# Side-chain replacements in a nanobody designed against a VRR-NUC domain

The target was a VRR-NUC domain-containing protein from unclassified Caudoviricetes.

Target sequence: MTPEGKVKKFIDKYMAEHFPEAWKYNPPGGAFGKAGVPDKFFLYKGVLIAIEAKAEDGKPTKLQLRNLQQLKEQGAIAAIVKGENLERMDQIRKAVKELLVKRGVETW

Starting nanobody, numbered sequentially along the chain: QVQLQESGGGLVQPGGSLRLSCAASGSISGFDLVGWYRQPPGKQREWVATINDDDDTGYADSVKGRFAISRDNAKNTVYLQMNDLKPEDTAVYYCNAATLVGSSWGQGTQVTVSS

All structures and binding outcomes described here were computed predictions, and none was measured experimentally.

## 1. Leu33→Met/Thr50→Val

The Leu33→Met/Thr50→Val mutant was a better predicted binder than the starting design and became the current lead. In CDR1, Met33 kept leucine's contacts with target Leu68, Gln69 and Lys72 and also reached Leu65 on the same helix. In CDR2, Thr50 had only grazed target Gln69, whereas Val50 packed against both Gln69 and Leu65. The nanobody's framework Trp47 also gained a hydrogen bond to that glutamine. Fuller nonpolar coverage of the helix probably helped, although neither replacement could be credited alone.

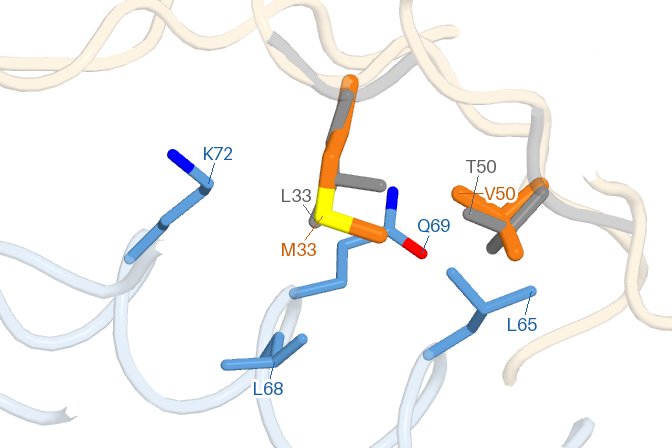
Leu33→Met/Thr50→Val beside target Leu65, Leu68, Gln69 and Lys72, with old side chains in gray, new ones in orange and target residues in blue. In every panel, a dashed line is a polar contact in that particular model; the text follows the consensus of the predictions, so the two can differ.

## 2. Gly58→Pro/Val101→Thr

Gly58→Pro/Val101→Thr gave a poorer predicted binder than the current lead. Pro58 in CDR2 rested on target Leu65, which glycine had scarcely reached. In CDR3, however, Val101 had lain against target Ala95, Glu98 and Leu99, and the more polar threonine left this helix for Ile77. Binder Asp53 gained a salt bridge to target Arg88, but Asp32, Met33 and Tyr37 of the nanobody each lost some packing. The weaker hold on the helices may have outweighed the gains.

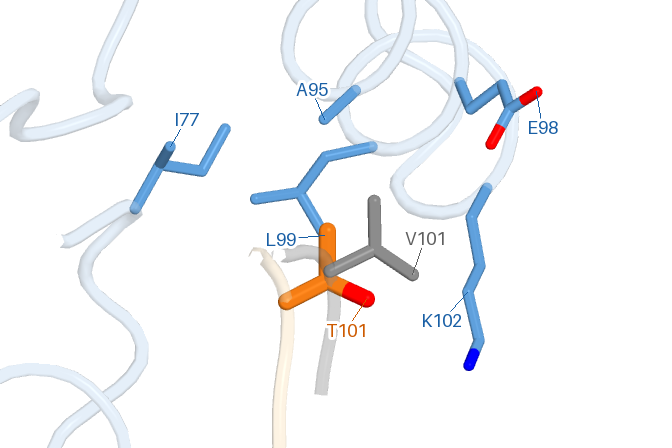
Val101→Thr with target Ile77, Ala95, Glu98 and Leu99.

## 3. Met33→Tyr/Val34→Gln/Thr99→Glu

With Met33→Tyr/Val34→Gln/Thr99→Glu, the nanobody was a far poorer predicted binder, and no reliable complex emerged. In the current lead, Met33 covered the target helix from Leu65 to Lys72, Val34 lay at the fringe of target Gln69, and Thr99 made a backbone hydrogen bond to target Lys72. A rigid aromatic ring might have fitted badly where methionine could bend, but the cause could not be traced to any one replacement.

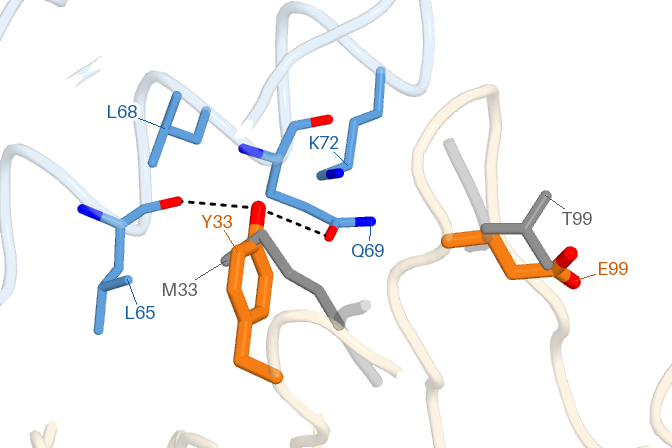
Met33→Tyr and Thr99→Glu near target Leu65, Leu68, Gln69 and Lys72.

## 4. Asn52→Asp/Gly58→Met/Leu100→Asn

The Asn52→Asp/Gly58→Met/Leu100→Asn mutant was a much poorer predicted binder and could not be placed on the target with confidence. Binder Asn52 had packed against target Leu65, with Gly58 close by, while Leu100 in CDR3 had sat against target Gln91, Ile92 and Ala95. The replacements put a charge beside one nonpolar surface and an amide into another, and added bulk in place of glycine. Any of these could have been costly.

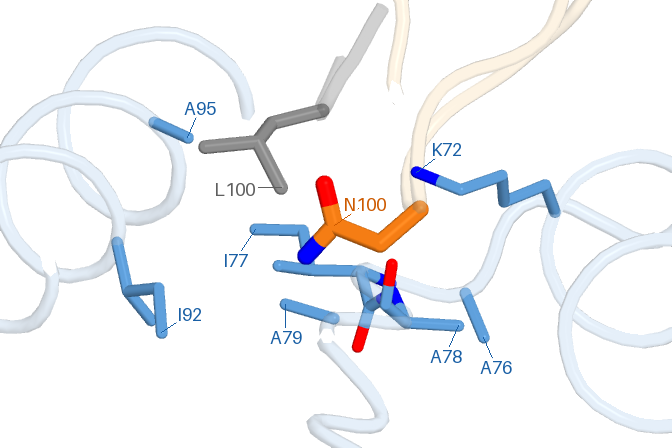
Leu100→Asn, with the mutant superimposed on the earlier design's pose, among target Ile77, Ala78, Ile92 and Ala95.

## 5. Leu100→Val/Val101→His

Leu100→Val/Val101→His made the nanobody a poorer predicted binder. The shorter Val100 no longer packed against target Gln91, Ile92 and Ala95, and instead formed a main-chain hydrogen bond with the backbone of target Ala78. His101 touched target Ile77 and Ala95 but gave up Glu98 and Leu99. The new hydrogen bond apparently did not repay the loss of aliphatic packing along this helix.

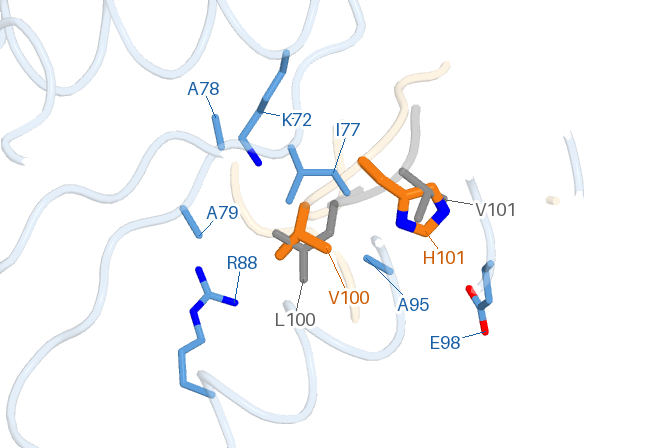
Leu100→Val/Val101→His with target Ile77, Ala78, Ala95 and Glu98.

## 6. Val50→Ile/Asp56→Phe

As a predicted binder, Val50→Ile/Asp56→Phe was about level with the current lead, which was retained. Ile50 met target Leu65 and Gln69 just as valine had. In CDR2, Phe56 gave up aspartate's salt bridges to target Lys59 and Lys82 and lay against Lys59 and Pro60 in the target loop. Binder Tyr37 and Ala98 lost some packing. The salt bridges thus seemed dispensable in this mutant, perhaps because the ring or the larger Ile50 compensated.

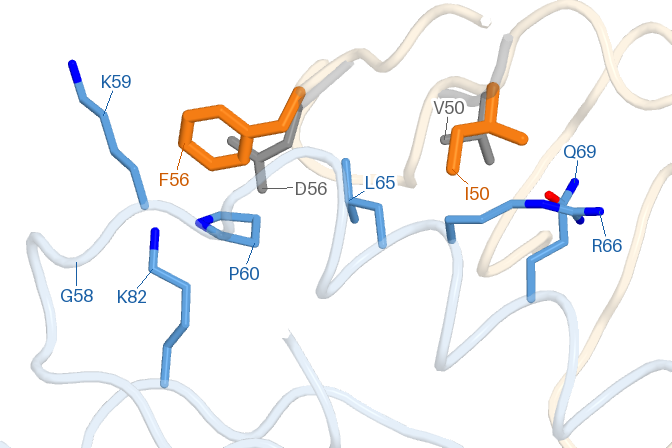
Val50→Ile/Asp56→Phe with target Lys59, Pro60, Leu65, Gln69 and Lys82.

## 7. Val50→Leu/Ala98→Met/Leu100→Arg

A poorer predicted binder resulted from Val50→Leu/Ala98→Met/Leu100→Arg. Leu50 added target Arg66 to valine's contacts, and Met98 in CDR3 spread from target Lys72 to Gln69 and Glu73. Arg100, however, kept only target Ala95 of leucine's partners. Binder Met33 also lost target Leu65 and Leu68, and Asp53 took over the salt bridge to target Arg88 from Asp32. The larger side chains may have won peripheral contacts at the expense of the nonpolar ones that mattered more.

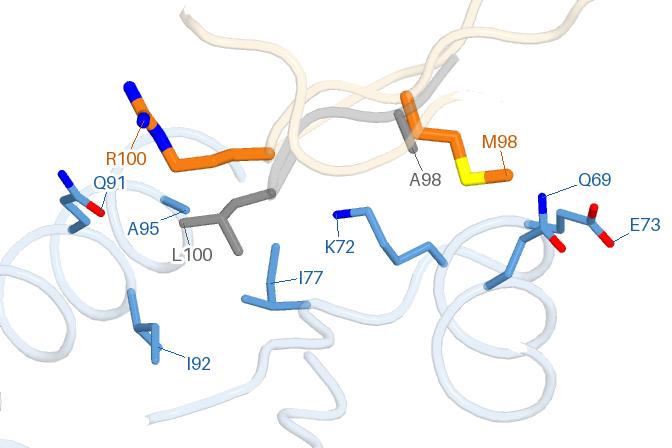
Ala98→Met and Leu100→Arg with target Gln69, Lys72, Glu73, Ile92 and Ala95.

## 8. Gly35→Phe/Leu100→Gln/Ser103→Leu

Gly35→Phe/Leu100→Gln/Ser103→Leu was a far poorer predicted binder, with no trustworthy docking arrangement. In the current lead, Gly35 of CDR1 had just brushed target Gln69, and Ser103 of CDR3 had just brushed Lys72 and Glu73. Added bulk at either site could have crowded the helix, while Gln100 brought a polar group to leucine's place beside target Ile92 and Ala95. These possibilities could not be separated.

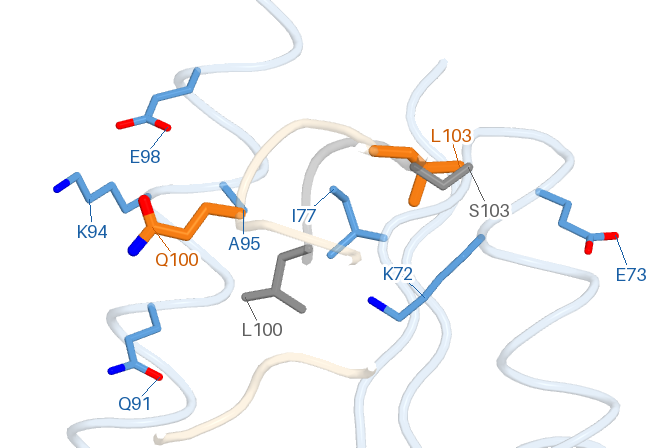
Leu100→Gln and Ser103→Leu near target Lys72, Glu73, Gln91 and Ala95.

## 9. Gly35→Asp/Asp54→Asn/Leu100→Phe

The Gly35→Asp/Asp54→Asn/Leu100→Phe mutant was also a much poorer predicted binder, and its position on the target was uncertain. Asn54 in CDR2 removed the charge that had paired with target Lys82, and Phe100 offered a broad ring where leucine had fitted beside target Ile92. Both mutants that replaced binder Gly35 had fared badly, suggesting little room there, but both had also replaced Leu100.

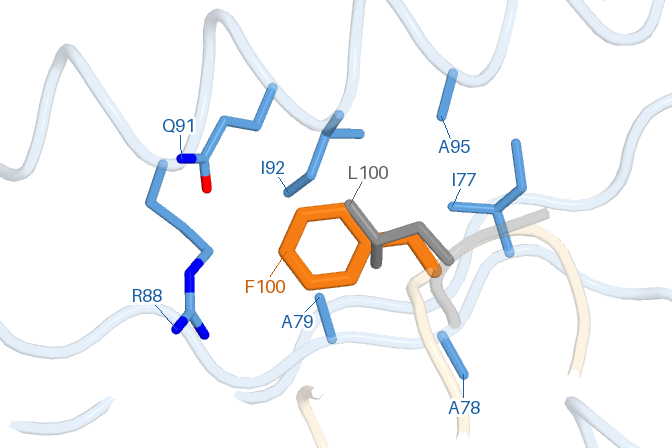
Leu100→Phe among target Ile77, Arg88, Gln91, Ile92 and Ala95.

## 10. Val101→Ile

Val101→Ile was neither a better nor a poorer predicted binder to any clear degree, and it was not carried forward. Isoleucine kept valine's contacts with target Ala95 and Leu99 and exchanged Glu98 for Lys102. This stretch of helix appeared to accept either branched aliphatic side chain.

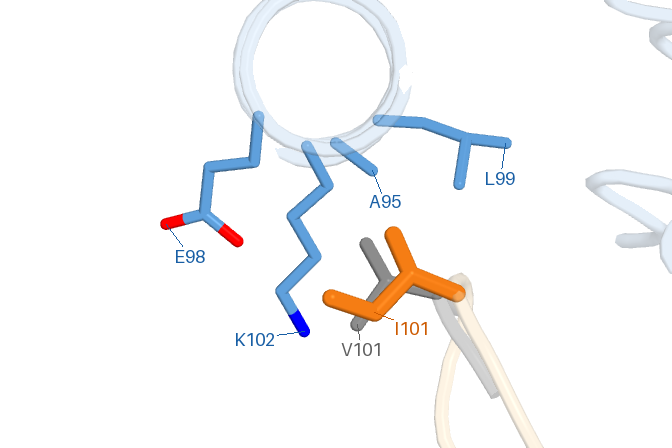
Val101→Ile against target Ala95, Glu98, Leu99 and Lys102.

## 11. Met33→Trp/Asp54→Gln

Met33→Trp/Asp54→Gln yielded a poorer predicted binder. Trp33 held target Leu65 and Leu68 but lost Gln69 and Lys72, and its neighbor in the nanobody, Asp32, lost both packing and a salt bridge with that lysine. Gln54 still touched and hydrogen-bonded to target Lys82, though without the ion pair. Binder Leu100 gained a backbone hydrogen bond to target Lys72. The bulky indole may have disturbed CDR1, although the lost charge at binder position 54 could also have contributed.

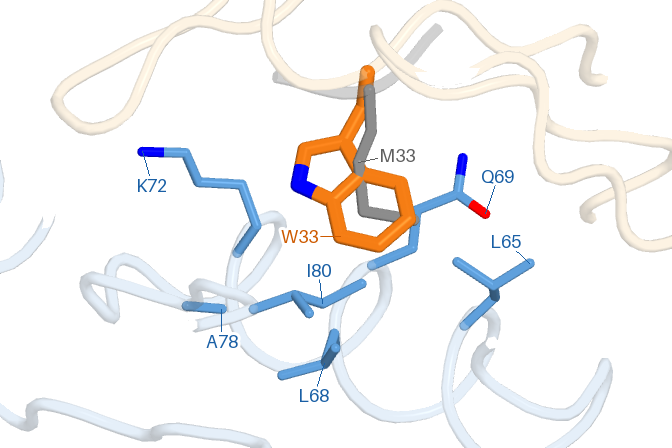
Met33→Trp with target Leu65, Leu68, Gln69 and Lys72.

## 12. Asp32→Met

On its own, Asp32→Met produced a poorer predicted binder. The CDR1 aspartate had formed salt bridges with target Lys72 and Arg88, which lie on different helices, whereas methionine merely leaned on Arg88. Binder Asp53 picked up a salt bridge to that arginine, but Ala98 and Val101 of the nanobody lost contact with target Lys72 and Leu99, respectively. A neutral side chain seemed ill suited to the space between two positive charges.

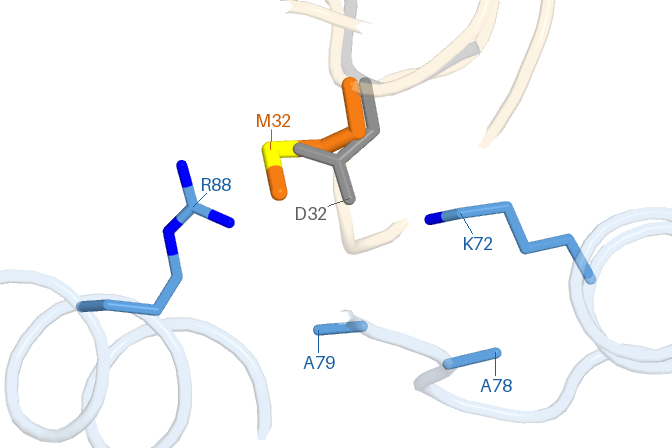
Asp32→Met with target Lys72, Ala78, Ala79 and Arg88.

## 13. Asn52→Thr

The Asn52→Thr mutant was a far better predicted binder and took over as the current lead. In CDR2, asparagine had packed against target Leu65, while threonine only skimmed Leu65 and Ile80. Elsewhere, binder Trp47 gained target Lys62 and Leu100 gained Ile77, while Tyr37 and Ala98 lost some packing. These contacts did not readily explain so large a gain. Possibly the compact, β-branched threonine steadied CDR2 or spared a polar amide from lying against a nonpolar surface.

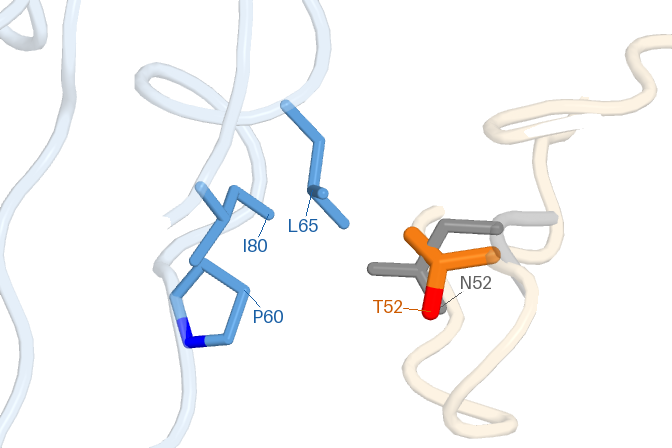
Asn52→Thr near target Pro60, Leu65 and Ile80.

## 14. Asp56→Pro

Asp56→Pro was a far poorer predicted binder than the current lead. Proline stayed against target Pro60 but could not keep the salt bridge to Lys82, and binder Val101 lost contact with target Glu98. Because the earlier Phe56 mutant had shed the same charge without clear harm, the salt bridge alone was an unlikely explanation. Proline's restricted backbone and missing amide hydrogen may have been incompatible with the shape of CDR2.

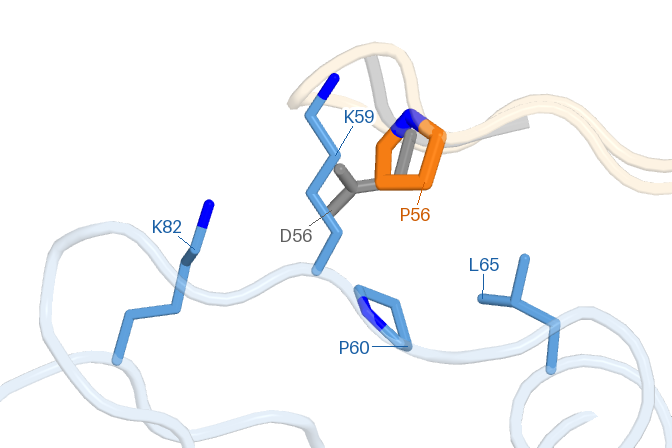
Asp56→Pro with target Lys59, Pro60 and Lys82.

## 15. Asp32→Tyr/Tyr59→Val

Asp32→Tyr/Tyr59→Val left the nanobody a poorer predicted binder. Tyr32 packed against target Ala79 and Arg88 and hydrogen-bonded to the backbone of Ile80, but aspartate's salt bridges were gone. Val59 in CDR2, like the tyrosine before it, hardly reached target Lys62. Despite new polar contacts from binder Asp53 and Leu100, Met33 lost target Lys72, Asp54 lost its salt bridge to Lys82, and Leu100 lost Ile77. The result was consistent with a preference for aspartate at binder position 32.

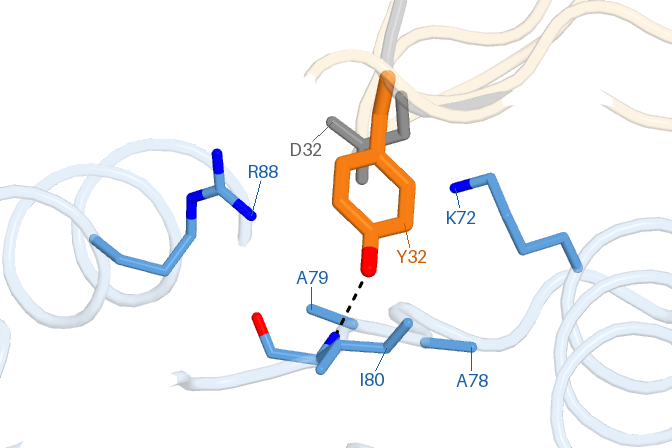
Asp32→Tyr with target Lys72, Ala79, Ile80 and Arg88.

## 16. Asp32→Glu

The Asp32→Glu mutant was a poorer predicted binder. Glutamate preserved the salt bridges to target Lys72 and Arg88, so charge alone was evidently insufficient. Binder Tyr37 and Ala98 regained packing against target Gln69 and Lys72, while Leu100 lost Ile77. The contacts offered no clear cause, but the longer, more flexible side chain may have shifted the fit slightly.

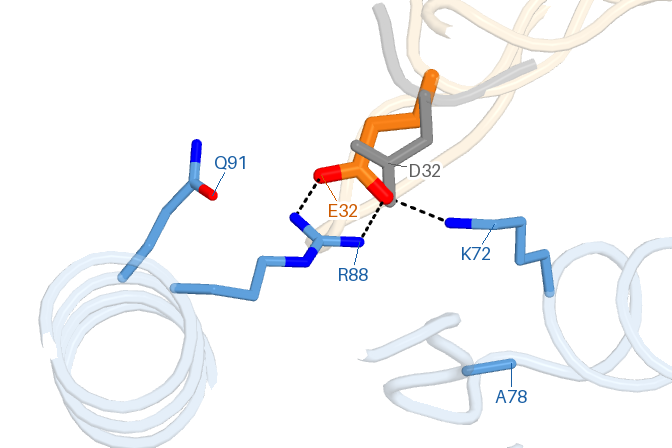
Asp32→Glu with target Lys72, Arg88 and Gln91.

## 17. Thr99→Gly/Val101→Ile/Gly102→Arg

Thr99→Gly/Val101→Ile/Gly102→Arg gave a better predicted binder, and all three CDR3 replacements passed into the current lead. Gly99 kept the backbone hydrogen bond to target Lys72, Ile101 covered target Ala95, Glu98 and Leu99 as valine had, and Arg102, like glycine, made no lasting contact. The contacts therefore did not account for the gain. Since Val101→Ile alone had been neutral in an earlier background, a change in loop conformation from the other replacements was plausible but unproven.

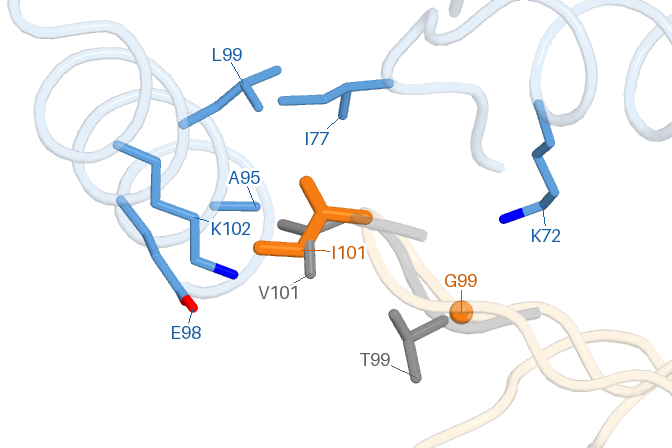
Thr99→Gly and Val101→Ile with target Lys72, Ala95, Glu98 and Leu99.

## 18. Val50→Thr/Asp53→Ser/Gly99→Asp

Relative to the current lead, Val50→Thr/Asp53→Ser/Gly99→Asp was a poorer predicted binder. Thr50 lost target Leu65 and only grazed Gln69, and binder Trp47 lost its hydrogen bond to that glutamine, while Asp56 gained packing on target Lys59. Neither aspartate nor serine at binder position 53 engaged the target consistently, and Asp99 retained the backbone hydrogen bond to target Lys72. The clearest damage thus lay where a hydroxyl had replaced one of valine's methyl groups.

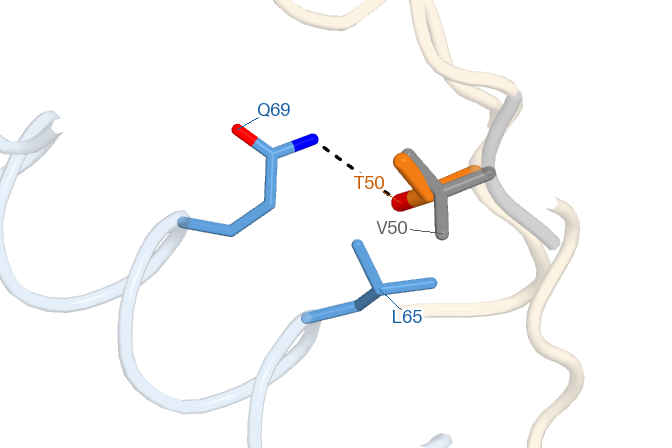
Val50→Thr beside target Leu65 and Gln69.

## 19. Val50→Thr/Gly99→Thr

Val50→Thr/Gly99→Thr, which restored two starting residues, was likewise a poorer predicted binder. Thr50 touched target Leu65 but not Gln69, and Thr99 kept the backbone hydrogen bond to target Lys72. Binder Tyr37 and Trp47 both lost hydrogen bonds to target Gln69, and Trp47 also lost Lys62. The recurring pattern suggested that Val50 supported the framework contacts around this glutamine, although position 99 of the nanobody had changed in both reversions.

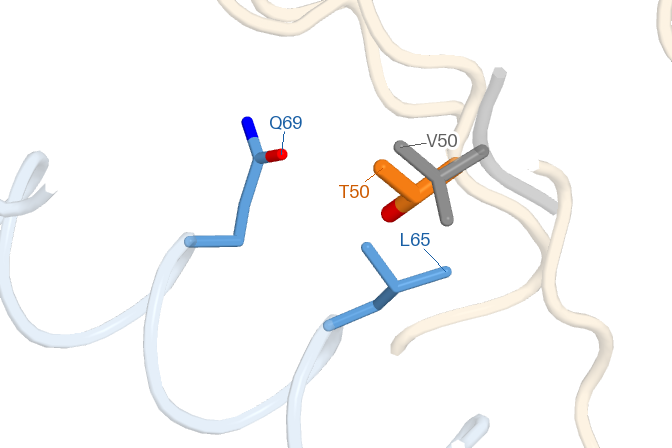
Val50→Thr with target Leu65 and Gln69.

## The final design and the preferences of the target

The best design overall was mutant 17, which carried Leu33→Met/Thr50→Val/Asn52→Thr/Thr99→Gly/Val101→Ile/Gly102→Arg. It was a far better predicted binder than the starting nanobody, and its interface was modelled with confidence.

Final sequence: QVQLQESGGGLVQPGGSLRLSCAASGSISGFDMVGWYRQPPGKQREWVAVITDDDDTGYADSVKGRFAISRDNAKNTVYLQMNDLKPEDTAVYYCNAAGLIRSSWGQGTQVTVSS

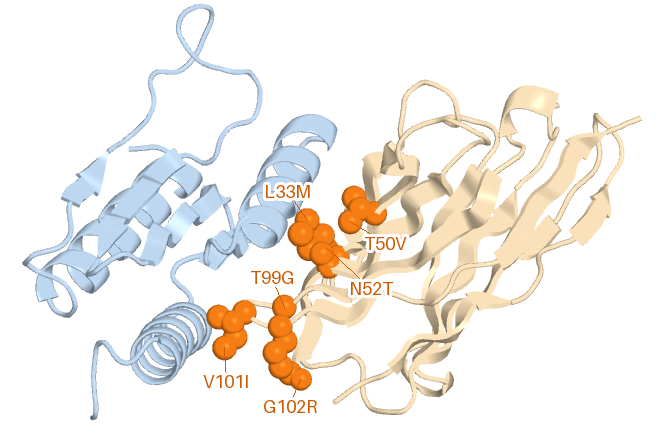
The whole final complex, with the target in pale blue, the nanobody in pale orange and side chains that differ from the start as orange spheres.

The predictions favored aliphatic coverage of two target helices. On the helix bearing Leu65, Leu68, Gln69 and Lys72, they favored a flexible methionine at binder position 33 and valine, or possibly isoleucine, at 50. The nanobody's framework Tyr37 and Trp47 added hydrogen bonds to target Gln69. Nearby, threonine in place of asparagine at binder position 52 gave the largest predicted gain. On the other helix, binder Leu100 fitted against target Gln91, Ile92 and Ala95 and the adjacent strand's Ile77, while valine or isoleucine at 101 covered target Ala95, Glu98 and Leu99.

Around these patches, the predictions favored acidic partners for the target's basic residues. Binder position 32 called specifically for aspartate between target Lys72 and Arg88. Binder Asp54 paired with target Lys82, Asp56 with Lys59 and Lys82, and Asp61 with Lys62, although the charge at 56 appeared replaceable. Binder position 99 held target Lys72 through its backbone and needed no side chain to do so.

The clearest replacements to avoid were proline at binder position 56 and methionine or glutamate at 32. Aromatic residues at 33, threonine at 50, polar residues at 101 and any departure from Gly35 or Leu100 also accompanied poorer predicted binding, but only in combined mutants, so those warnings were less certain.